# Redesigning a nanobody against a phosphomannose isomerase cupin domain

The target was the C-terminal cupin domain of a type II phosphomannose isomerase from an Alphaproteobacteria bacterium.

Target sequence: MTLNTAINRVQRYACDLEAYKIGDSDTRPWGSYVVTGVGPLKDGSEYCEKTITLMPGKILSLQSHELRTELWRVEEGTLTVVLNRQRLTLNAGDTLNIPLRSVHCMANLTGYPCKVYEKQTGICREEDIIRYVDAYGRKAQTIDDAKASVTLYREILDEIKS

Starting nanobody, numbered sequentially along its chain: QVQLVESVGGLVQPGDSLRLSCAASGPSSSIGSMAWFRQVPGKEREFVSHINKVDITNYADSVEGRFTISRDSAKRTVYLQMNTLAPEDTAAYYCAANSIIDIYANRESDYDSWGQGTLVTVSS

Computed backbone of the complex, before any changes:
């Protein structure tokens, strides 16, 4: 089985997975999220809106998605982002496009909670995640093609620990 | 939506330089990315350069090394410094904007606000 065959298998099963519902929420080591909107779009795709709370000094996994794009707007605080080969700092009011299959993560290097609005567009499933690095011990993939993103992620981790 | 106003272009000689500006009016939170496109009559509008609110820049291959895009956040203005101009750079130049920060945005469909265009002519 090739890597492309494995990816196609995940894509085929995504339509059978449970869609998000308004009010879906979870508490994670880095903070929490709540789903605030879901629905169809005119082109047959879906959207899902979440409010993410990212606690001081926390970082999410370095990840990508096969079936959705994401739009992030910082509602409160300051967000550190890895997006492919770039490290970005976003302030309240900034909106960032997360392209399909891009390698990305969020981090909060400040002493205050950061709130992020996220709108997913495409086929929106919680299980549509490829994790490259995870600070909290969850399963991660080893991918040479994400090397620059992994380097930036480790640099941010070192900053959090110092 | 923001409104975009380009500076007056001009008629120049080959090898000359020219600087275009594009000033934005409207809510400041509405600008995440700005770009220049150009159009030669009878041809499709083509990407020239892009800059976003966090100063990531991109250039079309045909202008890289000769053109520089920059911005002044205080004046809400983007600039295109065009050096070593050649007759093939003759075109109408259009400023474009989008409220979203994109790290790469080279298609017309990536932008929702457009200027009226300004003519740059490089004599042969």
């Amino acid at each position: 089985m090739t890597l492309n065959t494995a990816i196609n298998r995940v894509q085929r099963y995504a339509c059978d997975l449970e869609a998000y519902k308004i009010g879906d929420s979870d508490t994670r080591p880095w903070g929490s999220y709540v789903v605030t909107g879901v629905g169809p779009l005119k082109d047959g795709s879906e959207y899902c809106e979440k409010t993410i709370t990212l606690m001081p000094g926390k970082i999410l996994s370095l990840q990508s998605h096969e079936l959705r794009t994401e739009l992030w707007r910082v509602e409160e605080g300051t967000l550190t982002v890895v997006l492919n080969r770039q490290r970005l700092t976003l302030n309240a009011g900034d909106t960032l496009n997360i392209p399909l299959r891009s390698v990305h993560c969020m981090a909060n290097l400040t002493g205050y909670p950061c709130k992020v609005y996220e709108k997913q567009t495409g086929i929106c499933r919680e299980e549509d995640i490829i994790r490259y690095v995870d600070a909290y011990g969850r399963k991660a993939q080893t991918i040479d093609d994400a090397k620059a993103s992994v380097t930036l992620y480790r640099e941010i981790l070192d900053e959090i620990k110092s | 939506q923001v409104q975009l106003v380009e500076s007056v272009g001009g008629l120049v000689q080959p090898g000359d330089s020219l600087r275009l500006s594009c000033a934005a009016s409207g809510p400041s939170s509405s600008i995440g990315s700005m770009a220049w496109f150009r159009q030669v009559p009878g041809k499709e509008r083509e990407f020239v350069s892009h800059i976003n609110k966090v100063d990531i820049t991109n250039y079309a291959d045909s202008v890289e090394g000769r053109f520089t895009i920059s911005r002044d956040s205080a004046k809400r203005t983007v600039y295109l410094q065009m050096n070593t101009l050649a007759p093939e750079d003759t075109a109408a130049y259009y400023c474009a904007a989008n409220s979203i920060i994109d790290i790469y945005a080279n298609r017309e469909s990536d932008y929702d606000s457009w200027g009226q265009g300004t003519l740059v002519t490089v004599s042969s």

All structures and binding changes described here were computed, and none was confirmed by measurement.

## Round 1

Lys53Arg in CDR2 was paired with Ser99Asn in CDR3. Lys53 formed a salt bridge with target Asp94, while Ser99 only grazed target Thr95.

The predicted binding outlook was negative, and the starting design remained the template. No reliable pose emerged to explain why, although arginine kept the positive charge.

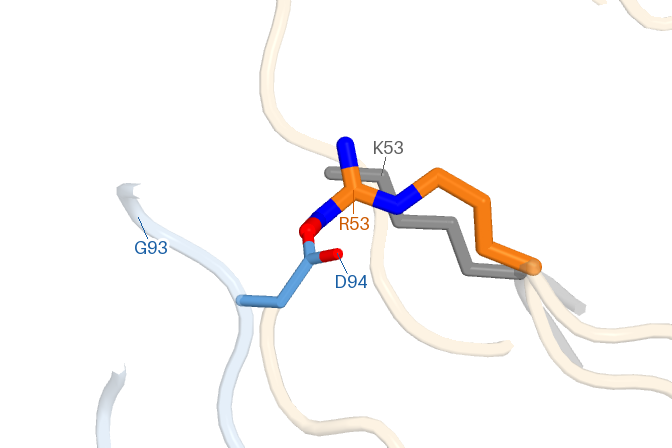
Lys53Arg beside target Gly93 and Asp94, with the old side chain gray, the new one orange and target residues blue. These views use one predicted model apiece and draw its polar contacts as dashes; some don't hold up in repeat predictions, and the text doesn't count them.

## Round 2

Ile56Phe in CDR2 accompanied Ile100Met in CDR3. Ile56 rested against target Gln86, and Ile100 against target Leu71 and Asn97.

Computationally, this binder bound less favorably than the template. Its placement was uncertain, but a bulky ring or flexible methionine may have fitted less well than compact isoleucine.

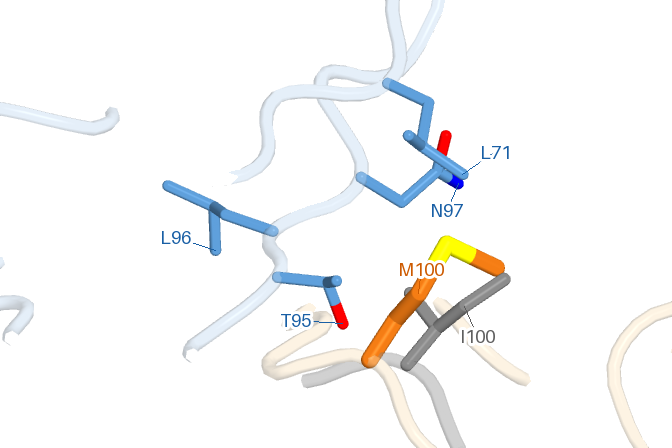
Ile100Met near target Leu71 and Thr95 through Asn97.

## Round 3

Ile56Val, Ile100Leu and Ile103Leu altered the same two isoleucines and another in CDR3, which touched target Leu83.

With these replacements, predicted engagement was impaired, and the template stood. No dependable pose was found. All three side chains stayed hydrophobic, suggesting that shape mattered somewhere among them.

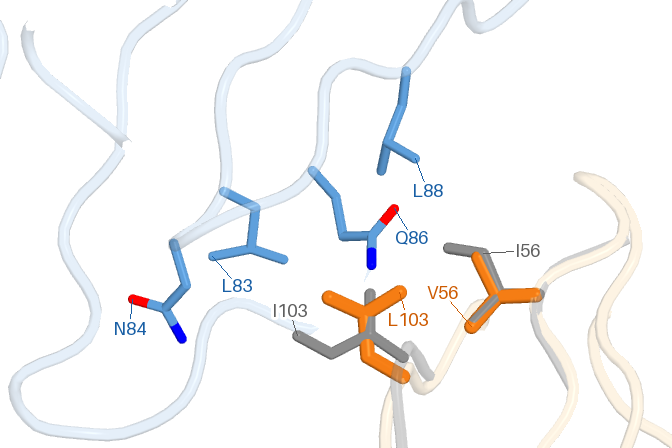
Ile103Leu and Ile56Val overlaid on the template's pose, near target Leu83, Gln86 and Leu88.

## Round 4

Ile31Val changed a CDR1 residue without stable target contact, while Asp102Trp replaced a CDR3 residue hydrogen-bonded to target Asn97.

The pair decreased predicted affinity and was dropped. New contacts could not be assigned, though tryptophan may have been too large beside Asn97.

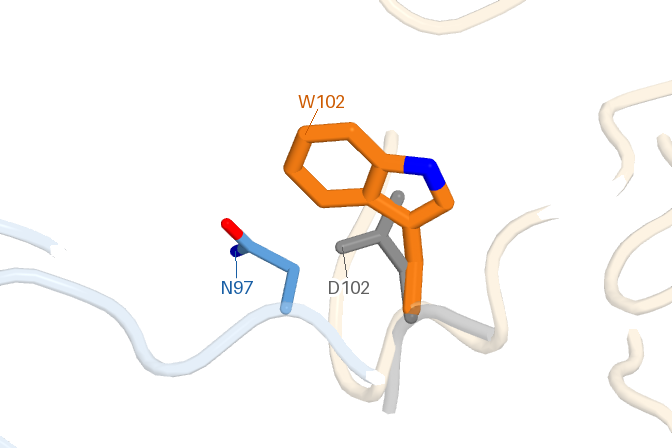
Asp102Trp beside target Asn97.

## Round 5

Lys53Glu, Ile100Asp and Ile101Leu came together. Lys53 paired with target Asp94, and Ile100 touched target Leu71 and Asn97. Ile101 lay along target Asp94, Thr95 and Leu96, its backbone hydrogen-bonded to those of Thr95 and Asn97.

Per the model, binding moved downward relative to the template, with no trustworthy pose. Glutamate plausibly repelled Asp94, and aspartate would be costly to bury against Leu71.

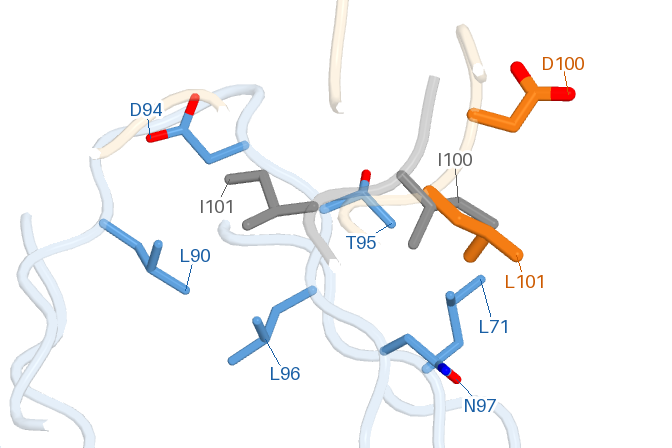
Ile101Leu and Ile100Asp overlaid on the template's pose, near target Leu71 and Asp94 through Asn97.

## Round 6

Ile101Val alone shortened the side chain lying along target Asp94 through Leu96.

The computed outlook for binding was negative, so isoleucine stayed. The pose was unresolved, but since valine offers the same backbone groups, lost side-chain packing was the likelier cause.

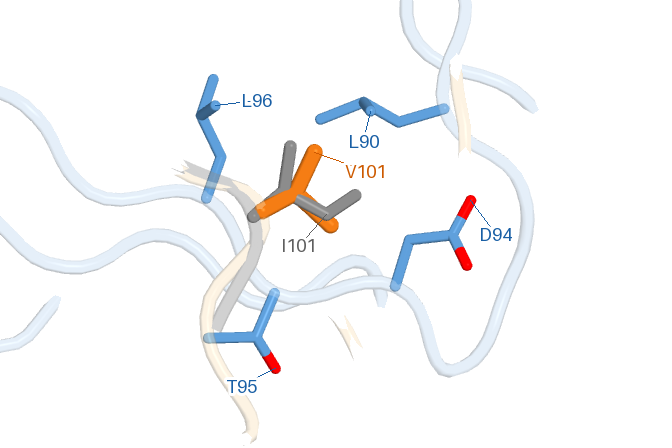
Ile101Val overlaid on the template's pose, near target Leu90 and Asp94 through Leu96.

## Round 7

Val54Arg and Ile56Arg in CDR2 joined Ile101Leu. Val54 brushed target Leu88, Thr89 and Leu90, Ile56 met target Gln86, and Ile101 lined the target strand around Thr95.

In the calculations, this variant bound less well than the template and could not be placed reliably. Charged groups may have suited the leucine-rich surface poorly, or Leu101 may have disturbed packing.

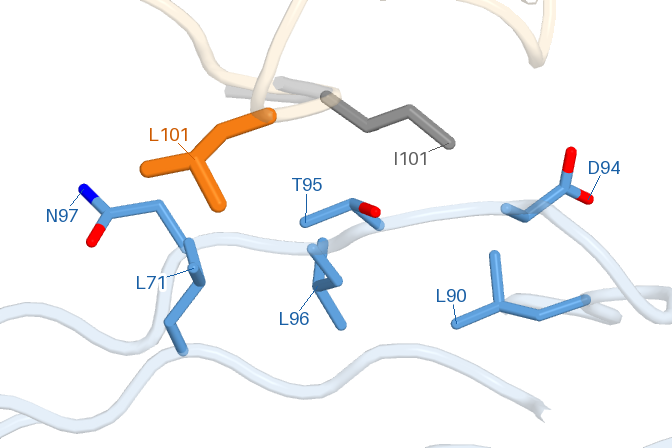
Ile101Leu overlaid on the template's pose, near target Leu90 and Asp94 through Asn97.

## Round 8

Lys53Gly, Val54Lys and Asp102Ser changed, respectively, the partner of target Asp94, the light contact with target Leu88 through Leu90, and the partner of target Asn97.

Once the binder took these on, its modelled engagement was impaired, and the set was discarded. With no settled pose, losing the salt bridge was only one possible cause.

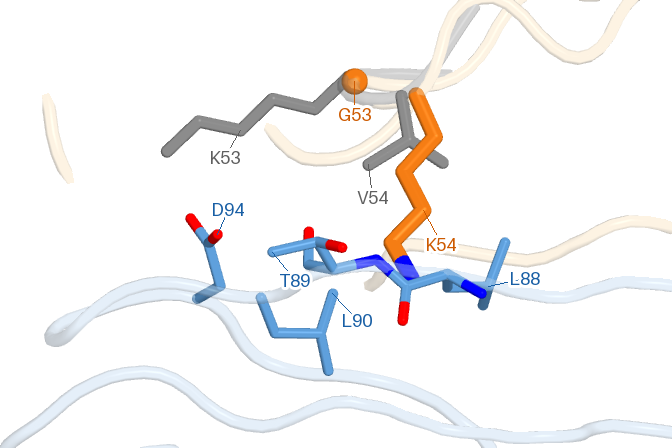
Val54Lys and Lys53Gly overlaid on the template's pose, near target Leu88 through Leu90 and Asp94.

## Round 9

Ile100Leu and Ile101Gln replaced the CDR3 isoleucines covering target Leu71 and Asp94 through Asn97.

The change lowered predicted affinity, leaving the template in place. The binding geometry was unclear, but polar glutamine probably substituted poorly for a hydrocarbon beside target Leu96.

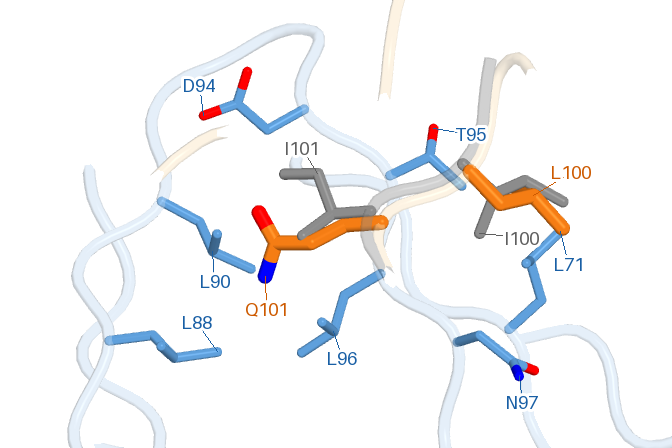
Ile101Gln and Ile100Leu overlaid on the template's pose, near target Leu71 and Asp94 through Asn97.

## Round 10

Val54Phe enlarged the CDR2 residue that scarcely reached target Leu88, Thr89 and Leu90.

Per the model, binding moved upward, and this variant became the template. Phe54 packed against that whole stretch, suggesting that its ring covered hydrophobic surface that valine had left exposed. Binder Lys53 lost its packing against target Asp94 but kept the salt bridge.

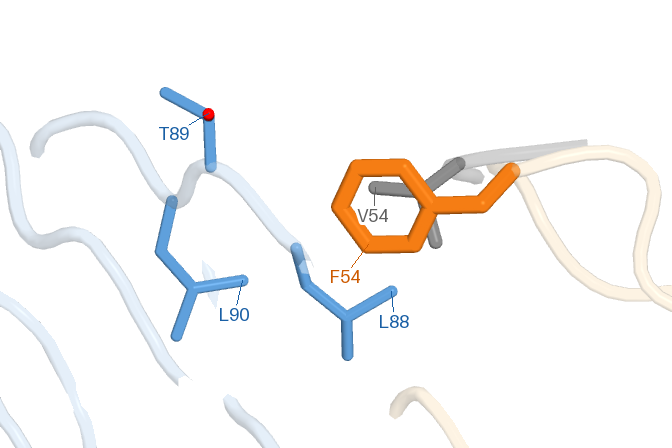
Val54Phe beside target Leu88, Thr89 and Leu90.

## Round 11

Phe54Pro removed the ring from target Leu88 through Leu90, while Ile56Val and Ile100Leu altered the residues facing target Gln86, Leu71 and Asn97.

The predicted outlook was strongly negative, and the template was kept. No credible pose emerged. Losing the ring probably contributed, although the other two replacements had also featured in unfavorable round 3.

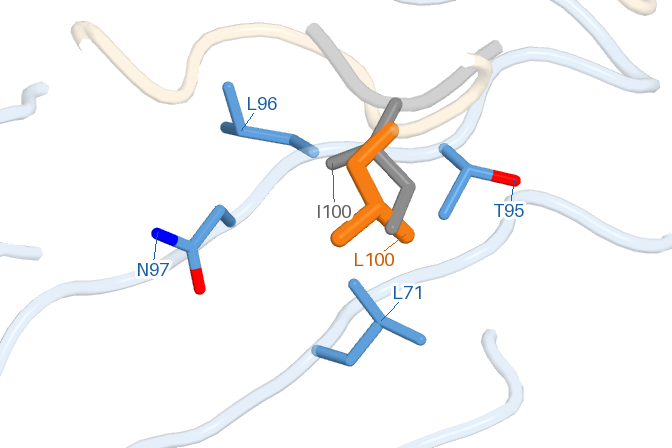
Ile100Leu overlaid on the template's pose, near target Leu71 and Thr95 through Asn97.

## Round 12

Ser30Arg in CDR1 was combined with Ile103Leu. Ser30 skimmed target Asp94, and Ile103 leaned on target Leu83.

Computationally, this binder bound more favorably than the template and succeeded it. Arg30 formed a salt bridge with Asp94, packed against target Gly93 and hydrogen-bonded to the target backbone at Ala92 and Gly93. Leu103 retained Leu83 and also reached target Gln86. Arginine's length and charge seemed well suited to that acidic site, but either replacement could have driven the gain.

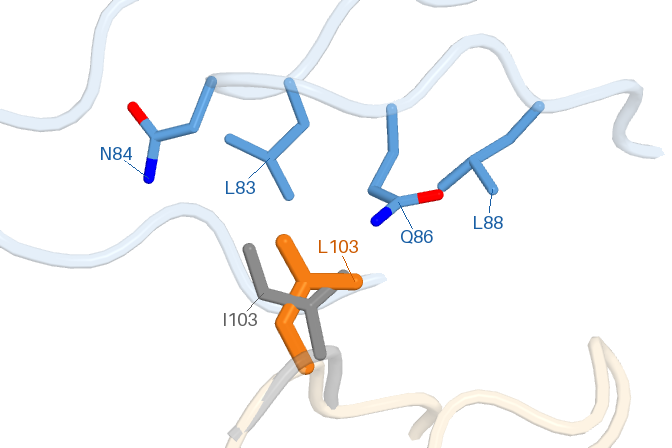
Ile103Leu near target Leu83, Asn84, Gln86 and Leu88.

## Round 13

Lys53Tyr replaced a salt-bridge partner of target Asp94, and Ile101Lys changed the residue lining target Asp94 through Leu96.

With both installed, predicted engagement was severely impaired, and neither was kept. The binder could not be positioned with confidence. Removing a charge pair while putting lysine into a packed site may explain the loss.

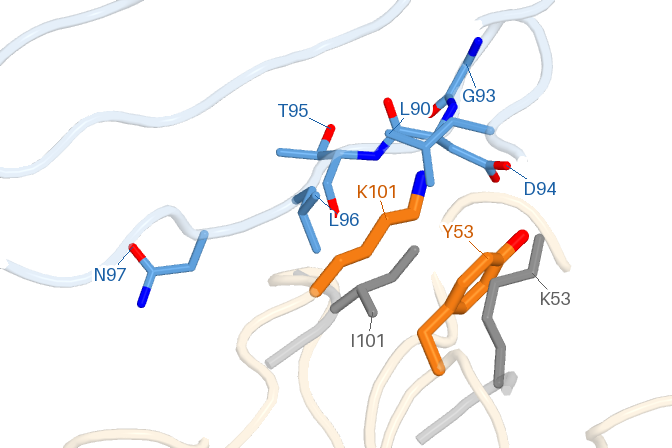
Ile101Lys and Lys53Tyr overlaid on the template's pose, near target Leu90 and Gly93 through Asn97.

## Round 14

Asp102Ser and Asp110Glu both lay in CDR3. Asp102 touched and hydrogen-bonded to target Asn97, whereas Asp110 had no lasting target contact.

The pair increased predicted affinity and entered the template. Ser102 only grazed Asn97 and Glu110 made no stable contact, so the contacts did not explain the gain. Evidently the hydrogen bond was dispensable here.

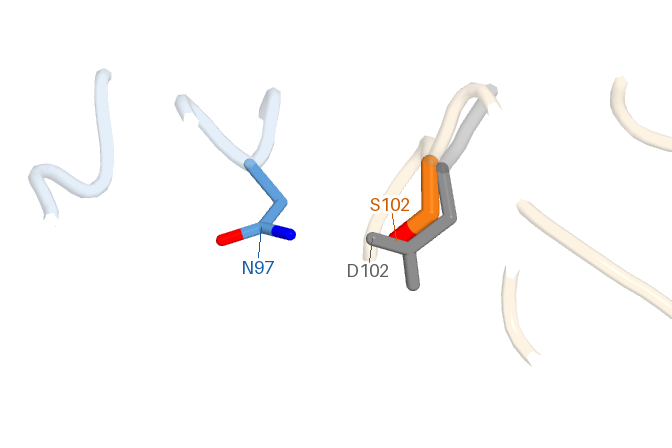
Asp102Ser beside target Asn97.

## Round 15

Met34Ala in CDR1 and Asn106Ser in CDR3 changed residues that did not consistently touch the target.

Modelled binding moved neither clearly up nor down, and the template was unchanged. The new residues also stayed out of contact, which fitted the neutral result.

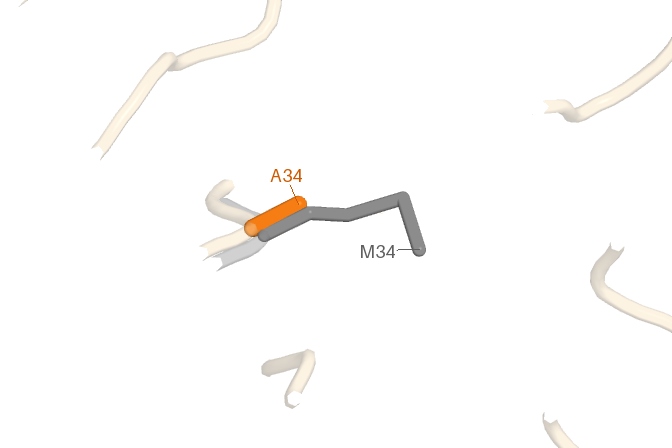
Met34Ala, with no target residue close enough to draw.

## Round 16

Ser29Phe and Met34Ala in CDR1 were combined with Asn98Thr in CDR3. None of the original residues had a persistent target contact.

The predicted binding outlook was positive, and all three joined the template. None gained a contact, and binder Ile100 lost some packing against target Thr95, leaving the improvement unexplained. An indirect effect on loop shape was possible.

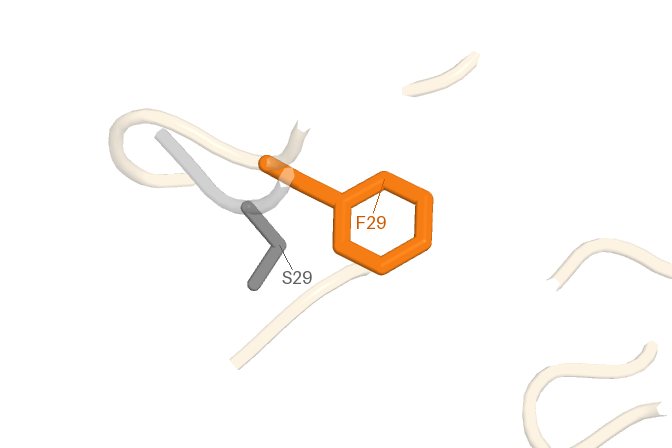
Ser29Phe, with no target residue near enough to show.

## Round 17

Phe54Leu replaced the ring covering target Leu88 through Leu90, and Ser99Leu enlarged a residue brushing target Thr95.

Computationally, this binder bound far less favorably than the template and was set aside. Leu54 held only Leu88, and Leu99 still hardly met Thr95. Binder Leu103 gained contact with target Leu88, apparently too little to offset the lost coverage of Thr89 and Leu90, though Leu99 may also have contributed to the drop.

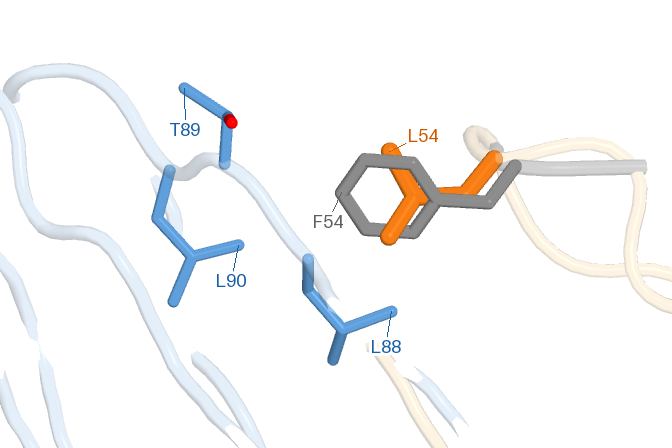
Phe54Leu beside target Leu88, Thr89 and Leu90.

## The final design

The best design came from round 16 and was predicted to bind far better than the start. It carried Ser29Phe, Ser30Arg, Met34Ala, Val54Phe, Asn98Thr, Asp102Ser, Ile103Leu and Asp110Glu, and its interface was modelled with confidence.

Final sequence: QVQLVESVGGLVQPGDSLRLSCAASGPSFRIGSAAWFRQVPGKEREFVSHINKFDITNYADSVEGRFTISRDSAKRTVYLQMNTLAPEDTAAYYCAATSIISLYANRESEYDSWGQGTLVTVSS

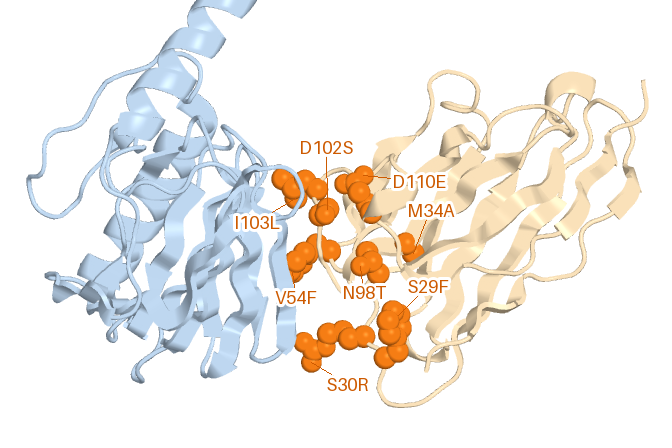
The final complex, with the target pale blue, the binder pale orange and side chains that differ from the start as orange spheres.

## What this target wants from a binder

The predictions favored hydrophobic side chains laid across the target's strands. Binder Ile101 paired its backbone with target Thr95 and Asn97, and even valine there weakened predicted binding. Around it, Ile100 met target Leu71 and Asn97, Leu103 met target Leu83 and Gln86, and Ile56 also met Gln86. An aromatic ring at binder position 54, spanning target Leu88 through Leu90, gave the only gain traceable to a single replacement.

Positive charge was favored around target Asp94, supplied by binder Lys53 and Arg30, with the arginine also reaching target Ala92 and Gly93. A small serine sufficed at binder position 102.

The predictions argued against replacing Ile101. They also disfavored variants that changed Lys53, Ile56 or Ile100, put a charged or smaller residue at 54, or placed tryptophan at 102, although each of those replacements was tested only alongside others.